Client: My target is the bacterial transcriptional regulator MraZ: MVGVSRYIGEAQTIIDAKNRITLPAKFRGRLPVSPDGSILLYVMPGPEIPCLEVFDMVSGERRIAELTGEAGLPGPEQLKRQSLLGMMELCECDKQGRILLPAKHVTWAKLKGEVRVSGRGDRLLLYCAEEVKASNALLDLDDLDPGQIAKLYEAAKIQGSKAVSG

My starting design is an 81-residue minibinder: MSRKERVFLRFKEIMNKAAKKYKMKVVNAEQGENLVEYILYNKKTGESVTSTIEKKGDEFVVDFDPIGDFDELKKKVKALE

Co-folded model of the target and the binder:
């Protein structure tokens, strides 16, 4: 398996009234480029919080394979996976990094004005901080203290380097 | 200071002054090795400016994508090409 994590960190951007969002240059430079110079992205609603998940062509094809499922899945489970595939859209990113997002996605994720772009390994997450703070998600380093960071390590079952030995 | 560094510094100065002049927030201001990106936004009016300057070989290329009337600012950043 060749799926190396490639998207980390965060940046801010905006979405305009026509549902165009500019991908920050820091992430744009890491995206695969098609032979014609275009950048193609798969976009779908994210789970649990009002956000969109954005996949490049490589990770997006892998996500499609996951949602298509293995032979032998029960009919109801396969239908649920197929429904998620129906929510996925292929979007083109222009040379300035602008993406026209589907209106239904923007509405569902409550994207307006300032939008945070967060690397999540094999995908990017798009969300508005005000909408996520209401859900108590700890996604903003500016609001975290060392104790809250320790809780994140515990929740992820990762021991922080300075917490390993006293 | 290299020519690239002087041009990038001038671009940043122009965009920071524009943010103050037009009462816009600097939503994003990032610099890579050969590219600087600024995103300015006024949430009250919905106006925005996304602009980059990129060094491609010996040339500088400016992209400028406004929502609103920013012709004066465009001329200033384009002069850096």
């Amino acid at each position: 398996m060749v799926g190396v994590s490639r998207y980390i960190g965060e940046a801010q951007t905006i979405i305009d009234a026509k549902n165009r969002i500019t991908l920050p240059a820091k992430f744009r430079g890491r995206l695969p480029v098609s032979p014609d110079g275009s950048i193609l992205l798969y976009v779908m609603p994210g789970p649990e919080i009002p956000c969109l998940e954005v996949f490049d062509m490589v990770s997006g094809e892998r996500r499609i394979a996951e949602l298509t499922g293995e032979a032998g899945l029960p009919g109801p489970e396969q239908l649920k996976r197929q429904s998620l595939l129906g929510m996925m859209e292929l979007c083109e990113c222009d040379k300035q990094g602008r993406i026209l997002l589907p209106a239904k996605h923007v509405t569902w994720a409550k994207l307006k004005g300032e939008v945070r772009v967060s690397g999540r390994g094999d995908r990017l997450l798009l969300y508005c901080a005000e909408e996520v703070k209401a859900s108590n998600a700890l996604l903003d380093l500016d609001d975290l203290d060392p104790g809250q960071i320790a809780k994140l390590y515990e929740a992820a079952k990762i021991q922080g380097s300075k917490a390993v030995s006293g | 200071m290299s020519r690239k560094e002087r041009v990038f510094l001038r671009f940043k100065e122009i965009m920071n002054k524009a943010a103050k002049k037009y009462k816009m927030k600097v939503v994003n201001a990032e610099q890579g090795e050969n590219l600087v990106e600024y995103i300015l936004y006024n949430k009250k009016t919905g106006e925005s400016v996304t602009s980059t300057i990129e060094k491609k070989g010996d040339e500088f290329v400016v992209d400028f994508d406004p929502i609103g009337d920013f012709d004066e600012l465009k001329k200033k950043v384009k002069a850096l090409e």

How does it sit?

Consultant: Every structure and outcome here is computed, not measured. The binder lays its strands against MraZ. On its first strand, Lys25 forms a salt bridge with target Glu114, and Val27 covers target Gln12, Thr13, Ile14 and Glu114. On its second, Glu37 pairs with target Arg28, while Ile39 and Tyr41 meet target Ile14. On its fourth, Asp63 touches target Gln96 and Asp65 pairs with target Arg98.

Client: What does the swap T50V do?

Consultant: It is a predicted gain and becomes the current lead. On the binder's third strand, threonine only grazes target Thr22 and Arg98, whereas valine settles against Thr22. A methyl probably suits that spot better than a hydroxyl. Elsewhere, binder Asp63 gains a salt bridge to target Arg98, and binder Glu30 a hydrogen bond to the target's Lys26 backbone.

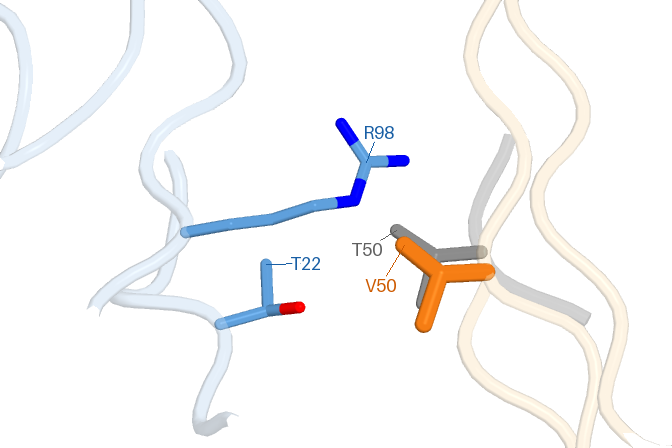
T50V, old side chain gray and new orange, with target Thr22 and Arg98 in blue. The close-ups each come from a single predicted structure, whose polar contacts are dashed; the discussion ignores those that don't recur across predictions.

Client: And K25M+E37Y?

Consultant: The calculation disfavors it. Methionine still touches target Glu114, and tyrosine lies against target Thr22, Pro24 and Ala25, but the salt bridges to Glu114 and Arg28 disappear. The added packing apparently cannot replace them.

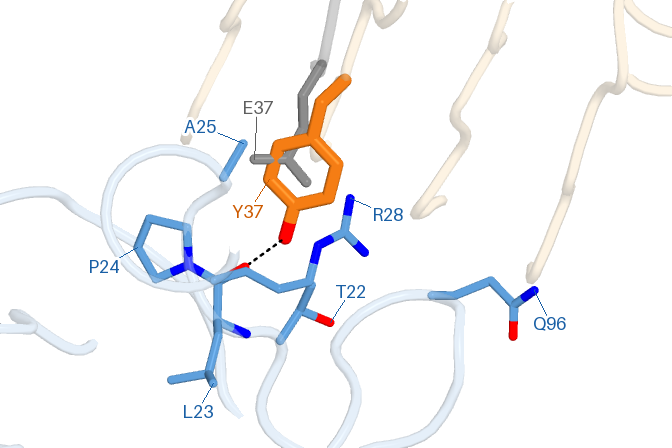
E37Y with target Thr22, Leu23, Pro24, Ala25 and Arg28.

Client: How about E30D+Y41E?

Consultant: A large predicted loss, with a shifted pose. The shorter Asp30, on the binder's first strand, loses hydrogen bonds to the backbone of target Ala25 and Lys26. Binder Glu41 keeps target Ile14 but leaves Gly113 and Glu114, whose charge may repel it. Either swap could be responsible.

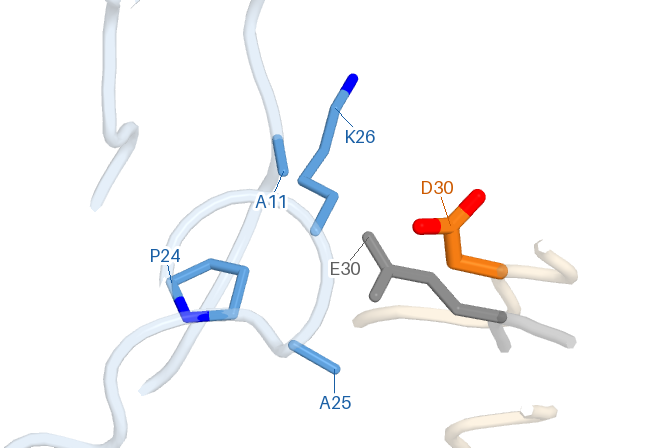
E30D with target Ala11, Pro24, Ala25 and Lys26.

Client: What about N28L?

Consultant: The prediction is essentially unchanged, so the current lead stays. Either side chain at this first-strand position merely brushes target Gln12 and Pro24.

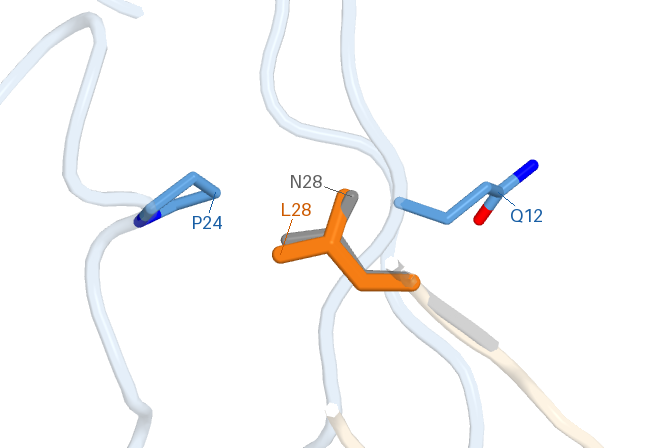
N28L with target Gln12 and Pro24.

Client: And S48D?

Consultant: This mutant is much less likely to bind, by the model. The third-strand serine hardly reaches target Ile14; aspartate presses against it and pairs with target Arg98. However, binder Asp63 loses target Gln96 and Arg98. The new carboxylate may compete for the arginine while sitting uncomfortably beside a hydrophobic residue.

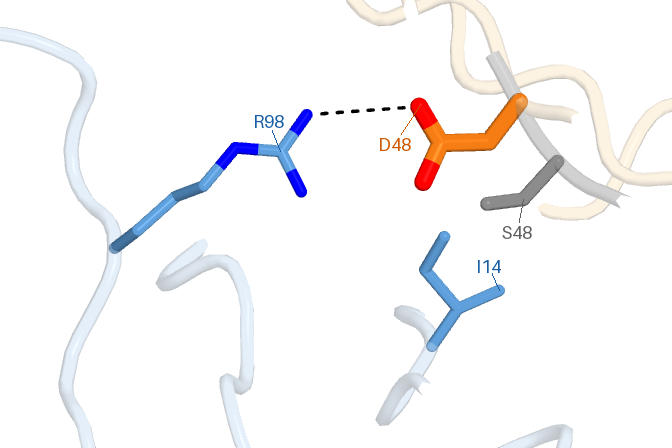
S48D with target Ile14 and Arg98.

Client: What happens with P66A?

Consultant: The calculation has no real preference, and the swap is not kept. Neither residue at this fourth-strand position holds a lasting contact with MraZ.

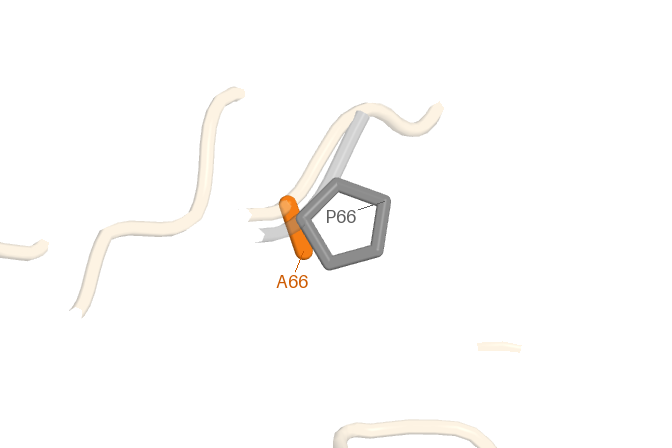
P66A, with no target residue close enough to draw.

Client: And K25E+L35P?

Consultant: It is strongly disfavored by the calculation. Reversing binder Lys25's charge turns its salt bridge with target Glu114 into likely repulsion. Binder position 35 only skims target Ala25 either way, but proline could disturb the second strand's backbone hydrogen bonding.

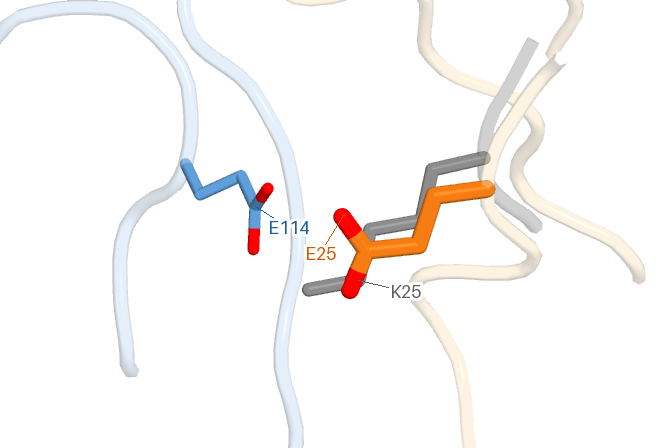
K25E with target Glu114.

Client: What does Y41V do?

Consultant: It brings a large predicted loss. Tyrosine spans target Ile14, Gly113 and Glu114, while valine reaches only Ile14. Binder Lys43 picks up a salt bridge to target Glu114, which seemingly cannot make up for the ring's broad coverage.

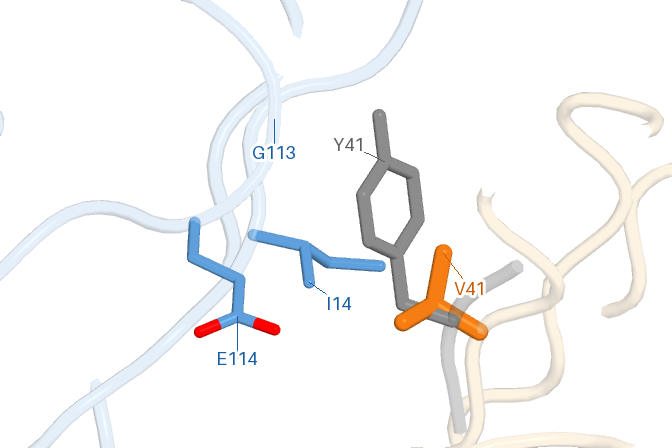
Y41V with target Ile14, Gly113 and Glu114.

Client: How about N28L+E30G+T52N+D63N?

Consultant: Binding is far less likely, by the model, and the pose moves. Binder Gly30 gives up the hydrogen bonds to target Ala25 and Lys26, and binder Asn63 lets go of target Gln96 and Arg98. The other swapped positions remain peripheral. Losing those polar anchors may matter, though no single swap can be blamed.

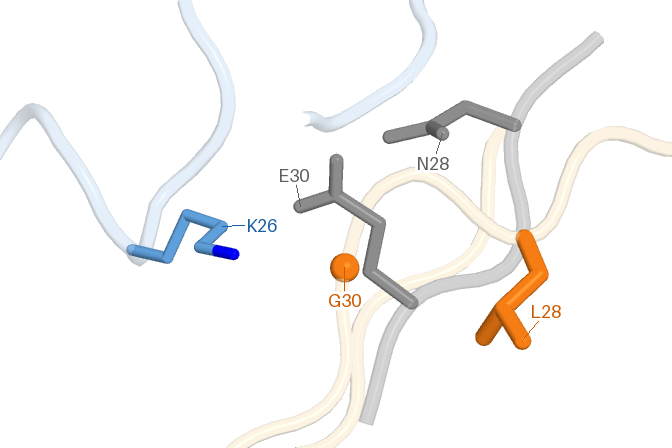
E30G and N28L with target Lys26, the old binder overlaid on the new pose.

Client: And N16D+N28L+G32L+K75E?

Consultant: The calculation favors it, and all four swaps enter the current lead. Leu32, on the binder's first strand, rests on target Ala25 and Lys26, where glycine had no stable contact. Binder Leu28 stays marginal, and the helical swaps at 16 and 75 make no lasting target contact. The new packing is a plausible cause, but it is not isolated. Binder Glu30 also loses its hydrogen bond to target Lys26, suggesting that bond is dispensable.

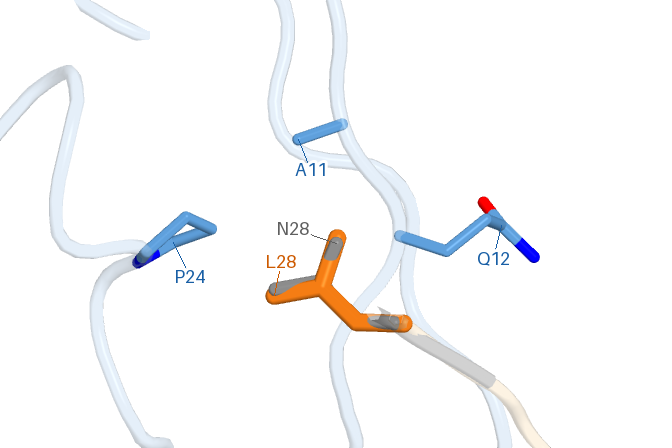
N28L with target Ala11, Gln12 and Pro24.

Client: What about V27A+S48H+V50E+D65Q?

Consultant: The predicted loss is large. Binder Ala27 largely vacates the target patch around Ile14, and binder Gln65 drops the salt bridges to target Arg20 and Arg98. The histidine meets target Ile14 and the glutamate hydrogen-bonds to target Thr22, apparently without compensating.

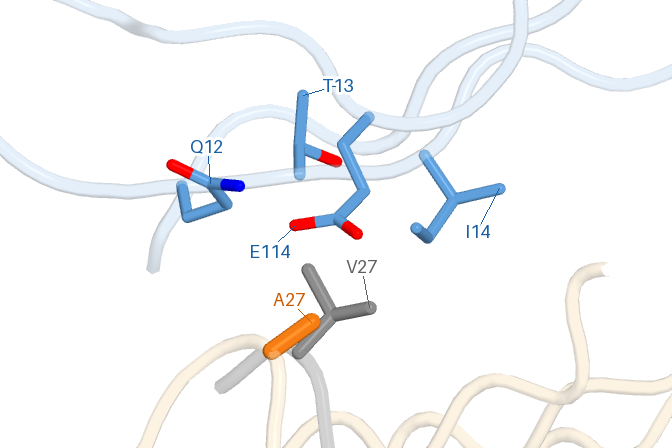
V27A with target Gln12, Thr13, Ile14 and Glu114.

Client: And L32F+P66A?

Consultant: This mutant is more likely to bind, by the model, and becomes the current lead. Phenylalanine covers target Ala25 and Lys26 as leucine did, perhaps more fully, and binder Glu37 gains contact with target Pro24. Since P66A alone was neutral earlier and still makes no lasting contact, the ring is the likelier contributor.

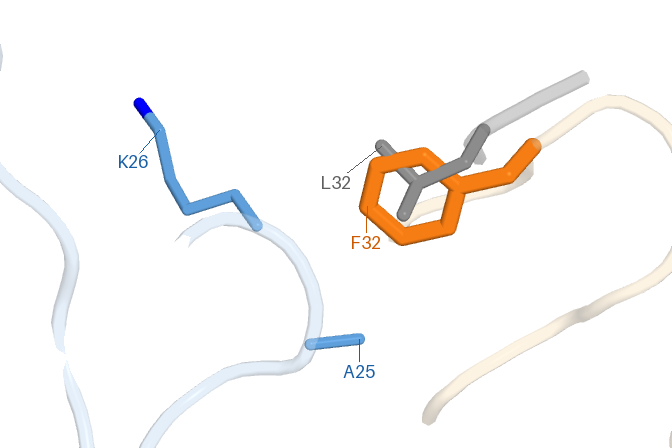
L32F with target Ala25 and Lys26.

Client: How about V27Y+T52D?

Consultant: It is disfavored by the calculation. Asp52, on the binder's third strand, turns a glancing contact with target Arg28 into a salt bridge. But binder Tyr27 loses target Thr13, and binder Lys25 separates from target Glu114, possibly crowded out by the ring.

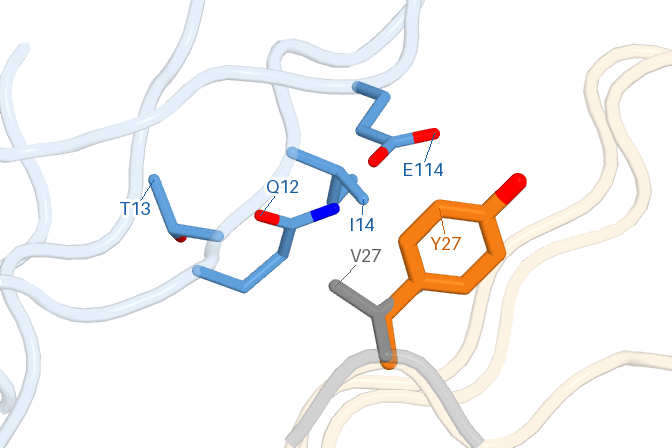
V27Y with target Gln12, Thr13, Ile14 and Glu114.

Client: What does D63Q+D65Y do?

Consultant: That is a predicted loss. The salt bridges from binder Asp63 to target Arg98 and from binder Asp65 to target Arg20 vanish, and binder Ile67 leaves target Asp16 and Lys18. These arginines appear to prefer acidic partners.

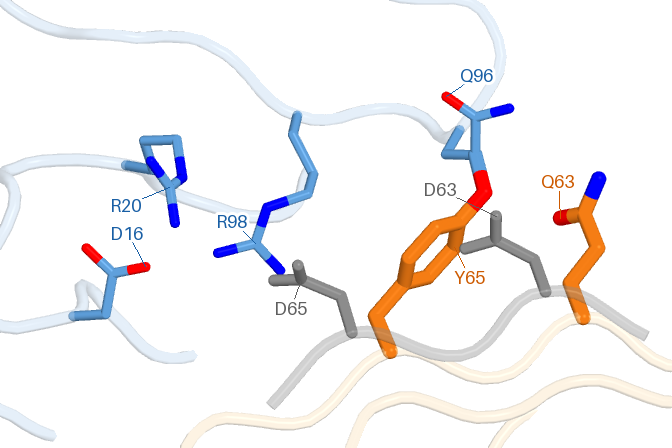
D65Y and D63Q with target Asp16, Arg20, Gln96 and Arg98.

Client: And E30A?

Consultant: Binding is about as likely as before, by the model, so the current lead stands. Binder Glu30 now only grazes target Lys26, so alanine probably has little to lose.

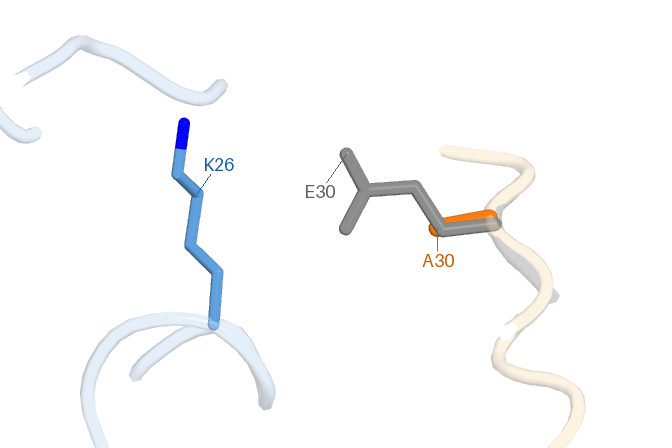
E30A with target Lys26.

Client: What about L28W+L35W?

Consultant: It is less likely to bind, by the model. Both leucines were marginal, whereas binder Trp28 lies against target Ala11, Gln12 and Pro24, and binder Trp35 against target Ala25. These added contacts do not explain the result.

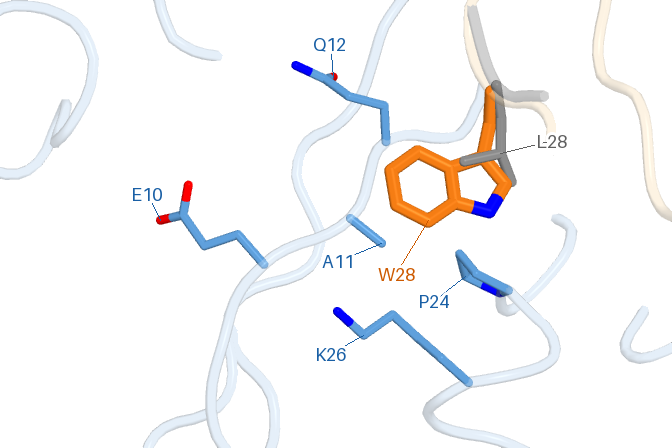
L28W with target Glu10, Ala11, Gln12, Pro24 and Lys26.

Client: And D65A?

Consultant: The calculation disfavors it. Alanine removes a like-charge approach to target Asp16, but also the salt bridge to target Arg20 and close contact with Arg98. Binder Ile67 slips off target Lys18 too. The aspartate's attractions seem to outweigh its repulsion.

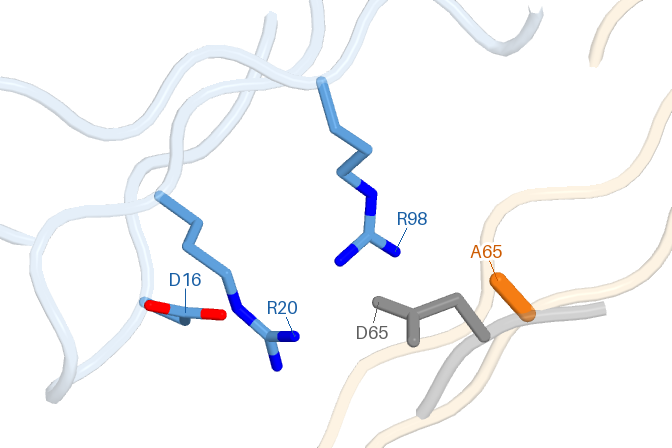
D65A with target Asp16, Arg20 and Arg98.

Client: Which design comes out best overall?

Consultant: The one carrying N16D+N28L+G32F+T50V+P66A+K75E, a large predicted gain over the start, with a confidently modelled interface: MSRKERVFLRFKEIMDKAAKKYKMKVVLAEQFENLVEYILYNKKTGESVVSTIEKKGDEFVVDFDAIGDFDELKEKVKALE

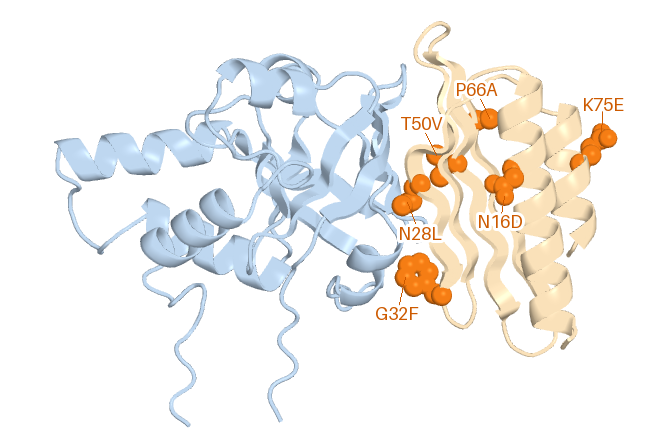
The final complex, target pale blue and binder pale orange, with side chains that differ from the start as orange spheres.

Client: So what does MraZ want from a binder?

Consultant: The predictions favor hydrophobic cover around target Ile14, from a compact Val27, Ile39 and a broad Tyr41 on the binder. They also favor valine at binder position 50 against target Thr22 and, probably, an aromatic at 32 over target Ala25 and Lys26.

Around that core, they favor matched charges: binder Lys25 for target Glu114, binder Glu37 for target Arg28, and binder Asp63 and Asp65 for target Arg98 and Arg20. Of these, only Asp65 is varied alone.

They argue against shrinking binder Tyr41, putting aspartate at 48, or removing those charges. Extra bulk at 28 and 35 together is disfavored, as are mutants that gain a salt bridge while giving up an established one.